Scientist: The starting design is a 69-residue minibinder against an acyl-CoA thioesterase from Alicyclobacillus.

Target: MFFESTIRVRFGDTDMYGHVNNASYATFMEEARVQFIEAHFEKLSLPIILASASYKFLAQTRFPEHRDIISRMWVTKMGHSSAELTTHLLAQDGTRLCECVVTVVHFDYHTQRPTRLPDDVRQVFQQYLHGEGEIPYGE

Starting binder: SEFSVYAELPLNYPPGPTRARFRVRRPGSDPADYEFRVEWDRFRDRGDATRILARLLRLAERRIRRALQ

Folding the sequences together gives this model.
């Protein structure tokens, strides 16, 4: 399955011509991850850090035409201490705006080392796990 | 037009400057690698990484705009 949520585009996310700054997508993608965490876990503080991020920009987002955009998120890889999360942002008409792939690492701040993904996290991520290159919506 | 940006972030969290690298890729062009110094007080949460990634995306966009002019 994939996790679907809505991201609100704000006026401050845009330039003087109403185009969403590409930098704003880092914030949109973080918001999508926060919404995923809030939907599945009672704890807001999950000690996961970003080890890498990839962004592919496919089409411009415009304010206010694209005031609400759709986020679709799933897991593309799960390791011992890490996971790879893929997020697609779409316009309401289905146009793909941006694709993001992040590697997140479960991290113990006391030891300053990666630690195993907890079983409750692994159980949630497993529900969203798909093969490499697979898009679980719309084919 | 279509392009992508890839960035790696350090996992350690000593106070002070560190290096961030990013690669910009456009169809039909060779990838371009960039490195710049960022200052991390510490890498405690996703908020700090997001701020750095947003800065990296702004730098990448400026480089692409210059290349298209």
């Amino acid at each position: 399955m994939f996790f679907e949520s809505t991201i609100r585009v704000r006026f401050g996310d845009t330039d003087m011509y109403g185009h969403v700054n590409n930098a704003s997508y880092a914030t949109f993608m973080e918001e999508a991850r926060v919404q995923f965490i809030e939907a599945h876990f009672e704890k807001l503080s999950l000690p996961i850090i970003l080890a890498s991020a990839s962004y592919k920009f496919l089409a411009q987002t415009r304010f206010p035409e694209h005031r609400d955009i759709i986020s679709r998120m799933w897991v593309t890889k799960m390791g011992h201490s890490s996971a790879e999360l893929t997020t697609h942002l779409l316009a309401q008409d289905g146009t793909r705006l941006c694709e993001c792939v992040v590697t997140v690492v479960h991290f113990d701040y006391h030891t300053q080392r990666p630690t195993r993904l907890p079983d409750d996290v692994r159980q949630v991520f497993q529900q969203y796990l798909h093969g490499e290159g697979e898009i679980p919506y719309g084919e | 037009s279509e392009f992508s940006v890839y960035a790696e972030l350090p996992l350690n969290y000593p106070p002070g400057p560190t290096r961030a690298r990013f690669r910009v890729r456009r169809p039909g062009s060779d990838p371009a690698d960039y490195e710049f110094r960022v200052e991390w007080d510490r890498f405690r949460d996703r908020g700090d990484a997001t701020r750095i990634l947003a800065r990296l995306l702004r730098l990448a966009e400026r480089r692409i705009r210059r290349a298209l002019q």

How does it sit?

Colleague: All the structures and binding outcomes here are computed by a model, not measured. The binder's first strand pairs with a target strand, with backbone hydrogen bonds from binder Phe3, Val5, Ala7 and loop residue Leu9 to target Phe57, Tyr55, Ala53 and Ala51. The binder's helix lies across that strand and a target helix bearing Asn22, Ala23, Ala26 and Glu30.

Scientist: What happens with F43Y, L53I, L57W and R58F in the binder?

Colleague: That design ranks far lower, with no reliable placement. Binder Leu53, Leu57 and Arg58 form part of the contacting helix face, while Phe43 has no steady partner. Tryptophan may be too bulky for Leu57's site between target Asn22, Ala23, Tyr55 and Phe57, but no change is isolated.

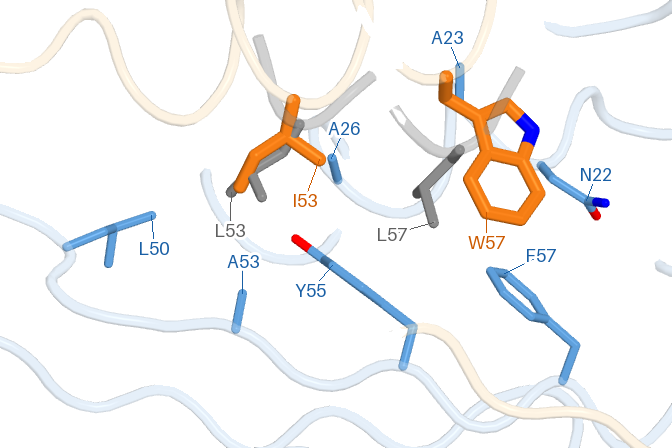
L57W and L53I near target Asn22, Ala53, Tyr55 and Phe57, with old side chains gray, new ones orange and target residues blue. Each close-up shows one of several predicted models, with close polar atoms joined by dashes; the discussion ignores those that don't recur across predictions.

Scientist: Back on the starting design, what about S4G?

Colleague: It is predicted to bind worse. Binder Ser4 rests against target Lys56, whereas glycine only grazes Lys56 and Tyr55. Glycine's flexibility may also loosen the pairing strand.

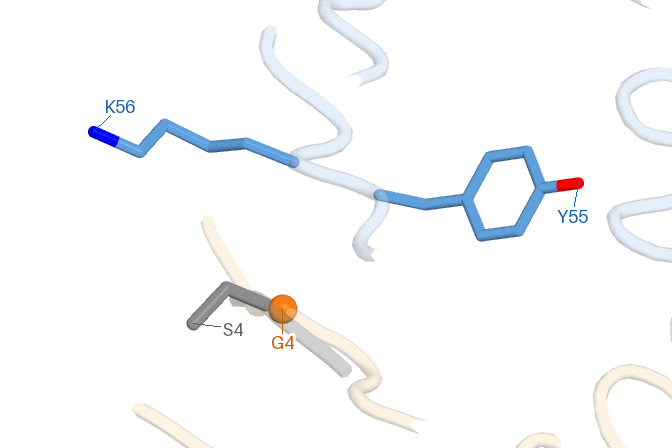
S4G beside target Tyr55 and Lys56.

Scientist: And L9F, A54L, L57I and E61D together?

Colleague: The modelled interaction gets weaker, and the pose is uncertain. Originally, binder Leu9 meets target Leu50, while binder Ala54, Leu57 and Glu61 cover target Asn22 and Ala23. Enlarging the alanine could crowd that helix, and aspartate has less reach than glutamate.

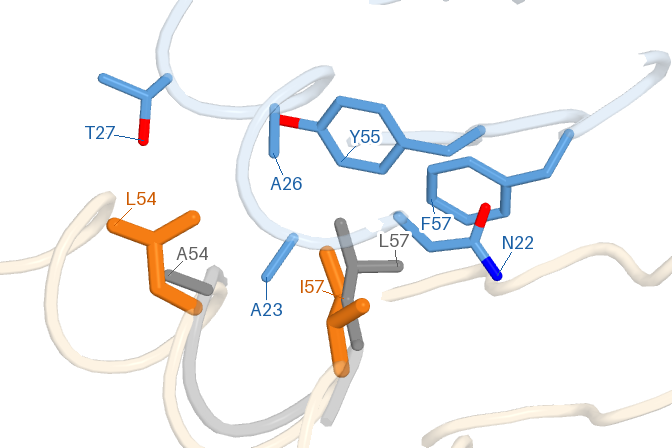
L57I and A54L near target Asn22, Ala23 and Tyr55.

Scientist: How about L57H with R58K?

Colleague: This ranks lower than the start. Both original residues touch target Ala23, but their replacements cannot be placed with confidence. Polar histidine probably suits the leucine's largely hydrophobic site poorly, though the lysine may contribute.

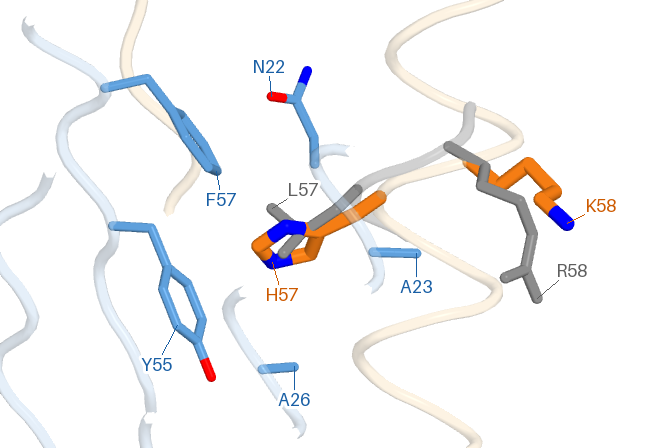
L57H and R58K near target Ala23, Tyr55 and Phe57.

Scientist: What do A7P and L53I do?

Colleague: Predicted binding is much worse, leaving no dependable pose. Binder Ala7 and Leu53 both contact target Ala53, the former through its backbone. Proline has no amide hydrogen and could disrupt strand pairing, although its effect cannot be separated from the isoleucine's.

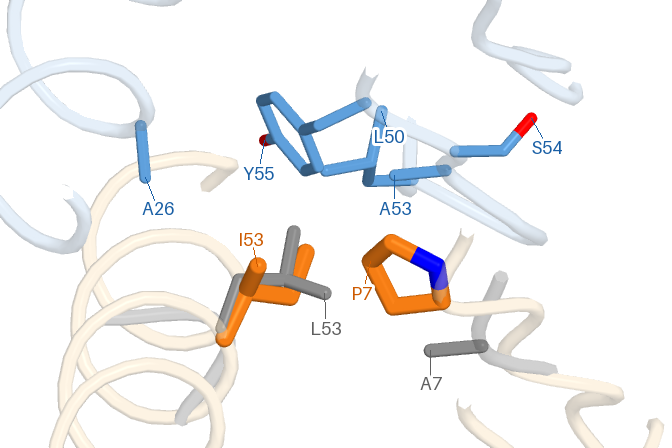
L53I and A7P around target Leu50, Ala53 and Tyr55.

Scientist: And L57A alone?

Colleague: The design ranks far lower, and its position becomes uncertain. Binder Leu57 bridges the target's helix and the rings of target Tyr55 and Phe57. Alanine is presumably too short to fill that space, which suggests the leucine is an anchor.

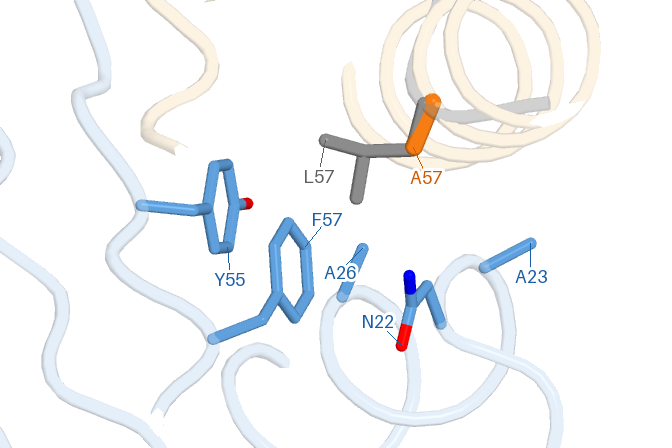
L57A among target Asn22, Ala23, Tyr55 and Phe57.

Scientist: What about E2I and Y13F, in the binder's loops?

Colleague: The ranking is essentially unchanged, so the start remains the running best. Binder Glu2 touches target Leu58, whereas Ile2 makes a backbone hydrogen bond with target Phe57. Binder Phe13 loses the tyrosine's contact with target Phe107, and binder Glu61 leaves target Asn22. Gains and losses may cancel.

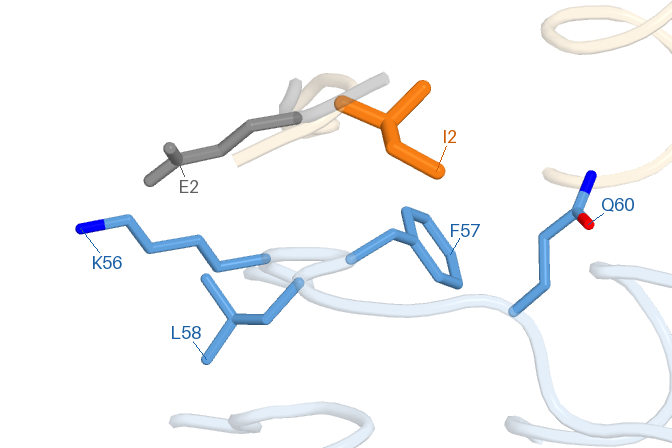
E2I near target Lys56, Phe57 and Leu58.

Scientist: How do V5L, E8F, Y13F and L53G fare?

Colleague: The modelled interaction gets much weaker, and the new contacts are unresolved. Binder Val5 and Glu8 belong to the pairing strand, and Tyr13 meets target Phe107. Glycine removes the side chain covering target Ala53 and may destabilize the binder's helix, one plausible cause among several.

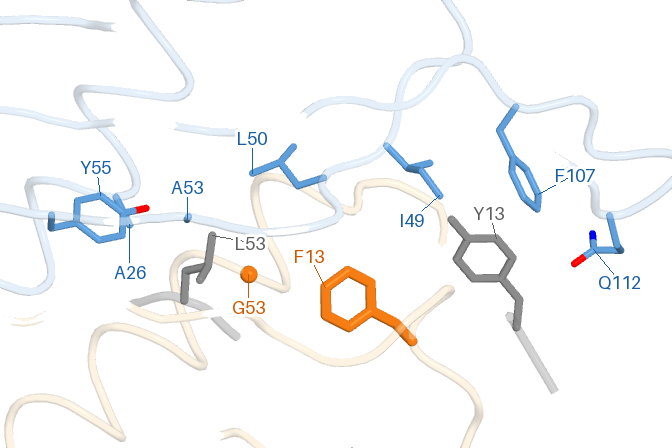
Y13F and L53G near target Ala53, Tyr55 and Phe107, with the variant laid onto the earlier design's pose.

Scientist: What about F3Y with S4E?

Colleague: This is predicted to bind far better and becomes the running best. Binder Tyr3 keeps the phenylalanine's packing and backbone bond with target Phe57, and adds a hydrogen bond to target Asn22. Binder Glu4 only brushes target Lys56, which the serine rested against. Binder Leu57 also gains target Ala26, and binder Glu61 bonds to target Asn22's backbone. The added hydroxyl is a plausible explanation, but the two changes come together.

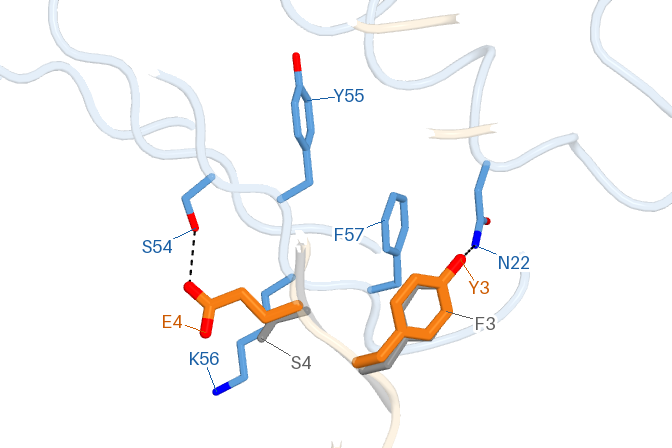
F3Y and S4E beside target Asn22, Lys56 and Phe57.

Scientist: Building on that, what does R46P do?

Colleague: It ranks lower. Neither residue in this binder loop touches the target steadily. Binder Val5 gains target Phe57 while binder Leu57 loses target Ala26, so the effect may be indirect.

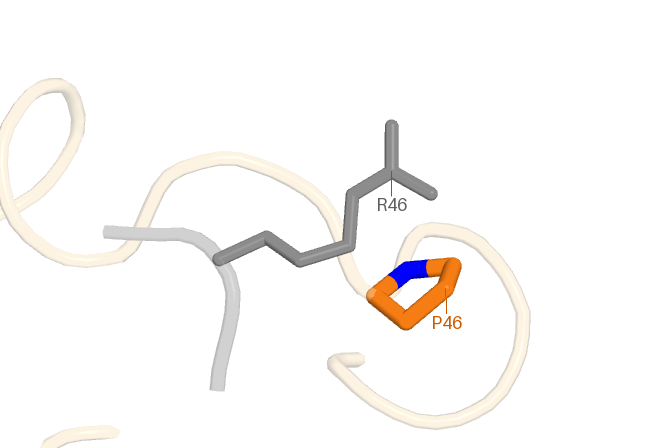
R46P with the old binder laid onto the new pose and no target residue close enough to draw.

Scientist: And S29R?

Colleague: Predicted binding is worse. This loop position lies away from the target with either side chain. Binder Glu61 loses its bond to target Asn22's backbone, but the contacts do not explain why.

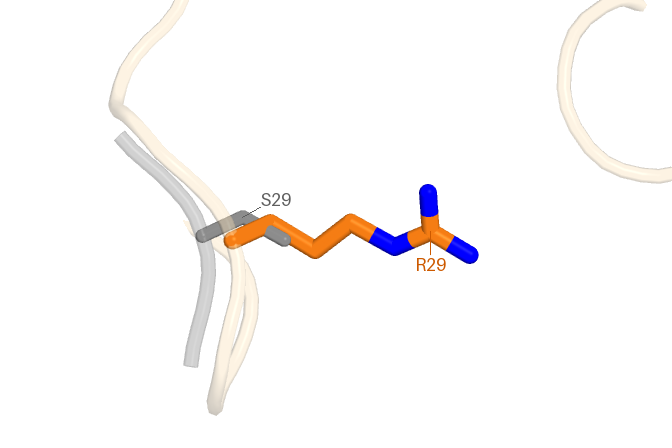
S29R, with no target residue close enough to draw.

Scientist: What about L11I?

Colleague: The design ranks far lower. Binder Leu11 reaches from its loop to target Ile49, Ala51, Val105 and Phe107, and isoleucine keeps only the first two. Branching nearer the backbone seems to fit this hydrophobic patch less well in this design.

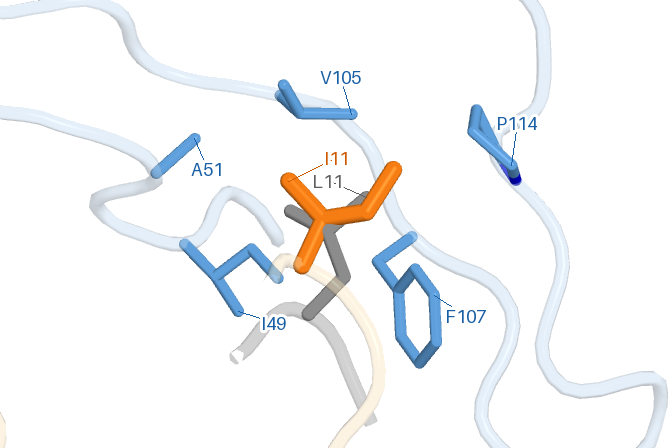
L11I near target Ile49, Ala51, Val105 and Phe107.

Scientist: And Y6L, on the pairing strand?

Colleague: The modelled interaction gets weaker. Binder Tyr6 spans target Ser52 and Ser54, but leucine reaches only Ser54, and binder Glu61's bond to target Asn22 disappears. A broad ring probably covers these small side chains better.

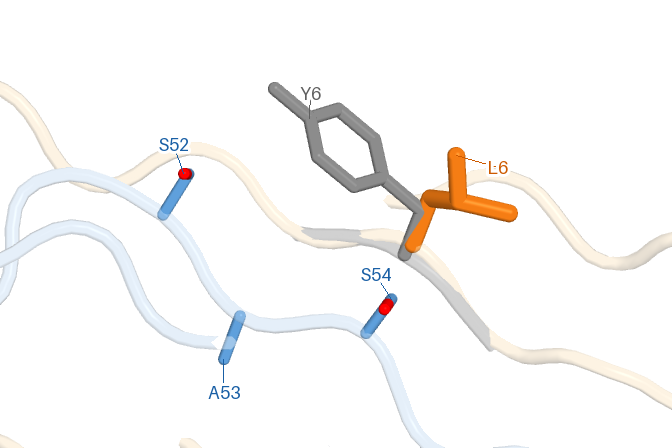
Y6L beside target Ser52, Ala53 and Ser54.

Scientist: What comes of A7V, R21P, F22Y and R42P?

Colleague: They rank higher, and all four carry forward. Binder Val7 keeps the backbone bond to target Ala53 and adds packing there. Binder Pro42, unlike the arginine, meets target Ile49, as does binder Phe43, while binder positions 21 and 22 stay off the interface. Binder Glu4 and Tyr13 gain target Lys56 and Gln112, though binder Leu11 loses target Ala51 and binder Glu61 loses its hydrogen bond. Extra hydrophobic contact may account for the net gain, with no single change isolated.

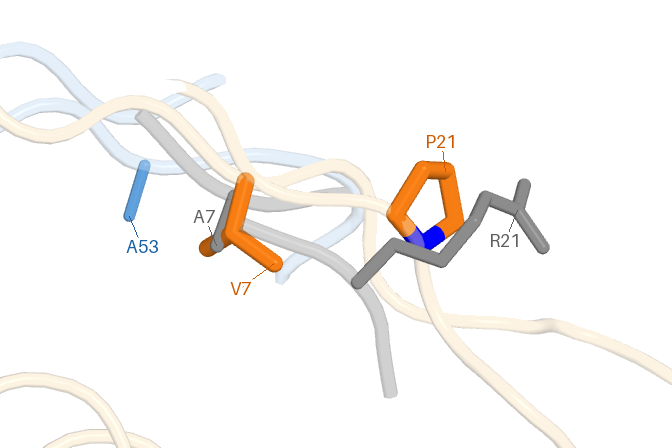
A7V and R21P, with target Ala53.

Scientist: What about W40Y on that design?

Colleague: It is predicted to bind better and becomes the running best. Binder Trp40 only skims target Leu50, whereas Tyr40 hydrogen-bonds to that residue's backbone. Its hydroxyl likely helps fasten the loop to the target strand.

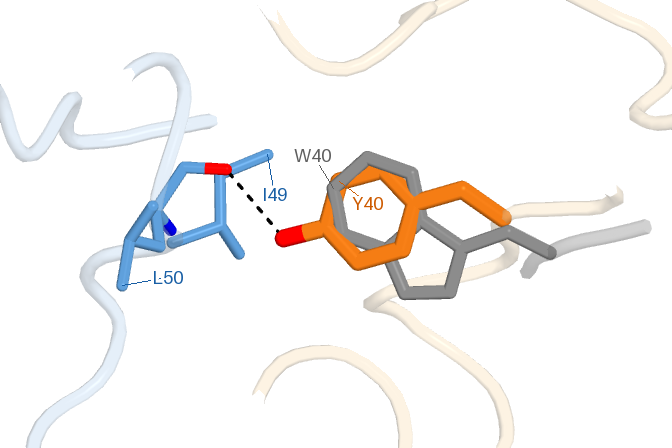
W40Y beside target Ile49 and Leu50.

Scientist: How do L11I and R46P behave together here?

Colleague: The ranking holds about level, and neither is kept. Binder Leu11 now contacts only target Ala51, while isoleucine also reaches target Ile49 and Phe107. Proline drops binder Arg46's faint contacts with target Glu30 and Ser45. Isoleucine's fit apparently depends on the surrounding binder.

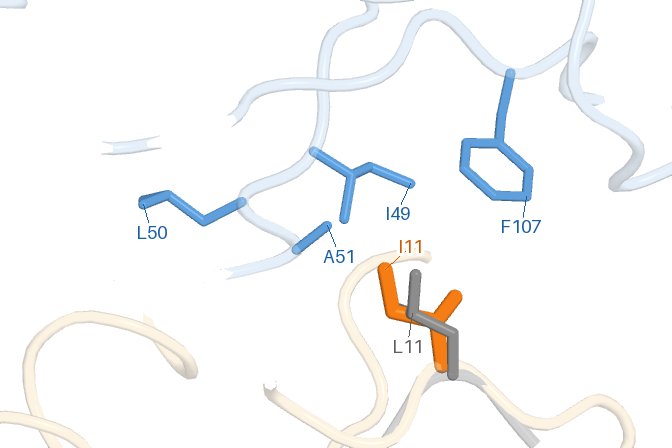
L11I near target Ile49, Ala51 and Phe107.

Scientist: And V5T with Y6H?

Colleague: The modelled interaction gets far weaker. Binder Thr5 retains the backbone bond to target Tyr55. Binder His6 hydrogen-bonds to target Ser54 but gives up the tyrosine's packing across both serines, and binder Leu53 loses target Leu50. The new bond may not repay the loss of nonpolar surface at the two changed positions.

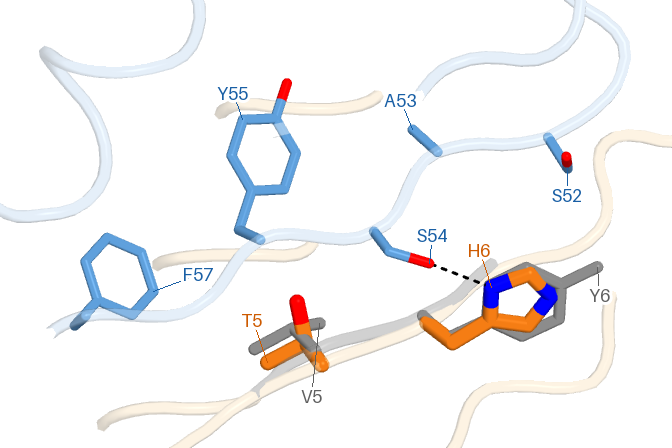
V5T and Y6H along target Ser52, Ser54 and Tyr55.

Scientist: What does R46P alone do to the running best?

Colleague: Predicted binding stays about the same, so it is not kept. Binder Arg46's glancing contacts vanish and binder Leu53 loses target Leu50, at little apparent cost. The earlier penalty for this proline seems to depend on context.

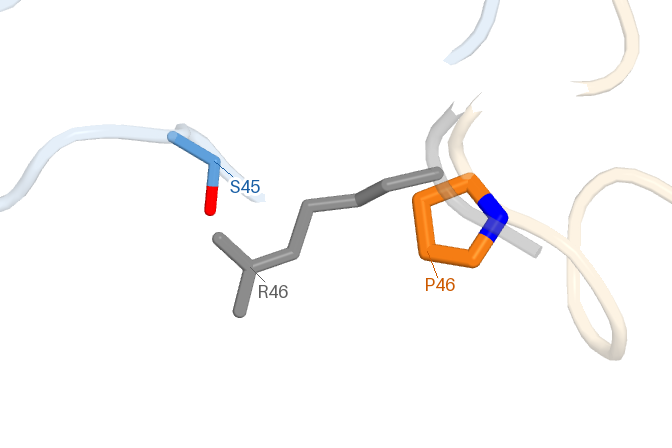
R46P near target Ser45.

Scientist: Which design is best overall?

Colleague: The one carrying F3Y, S4E, A7V, R21P, F22Y, W40Y and R42P. It ranks far higher than the start, with a confidently predicted interface.

Final binder: SEYEVYVELPLNYPPGPTRAPYRVRRPGSDPADYEFRVEYDPFRDRGDATRILARLLRLAERRIRRALQ

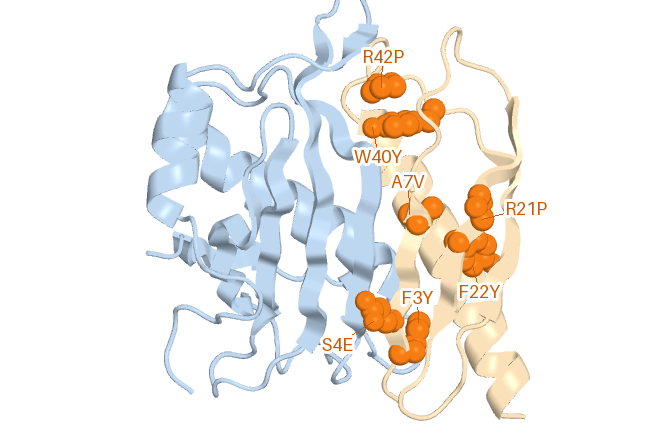
The final complex, with the target pale blue, the binder pale orange and side chains that differ from the start as orange spheres.

Scientist: So what does this target want from a binder?

Colleague: The predictions favor a strand paired along target Ala51 to Phe57. In the best design, binder Tyr3 links target Phe57 and Asn22, binder Glu4 lies against target Lys56, and the ring of binder Tyr6 covers target Ser52 and Ser54, flanked by strand-friendly valines.

On the binder's helix, they favor leucines at 53 and especially 57 to fill the space beside target Tyr55, while binder Thr50 bonds to target Glu30. In the loops, they favor binder Tyr40 bonding to target Leu50's backbone, with nonpolar binder Leu11, Pro42 and Phe43 against target Ala51, Ile49 and Phe107.

They disfavor shrinking binder Leu57, replacing Tyr6 with leucine, and putting glycine at position 4. Proline in the pairing strand and bulky or polar replacements for Leu57 also look unfavorable, though only in combination with other changes. L11I and R46P are costly in one setting and neutral in another, so loop changes need judging in the design that carries them.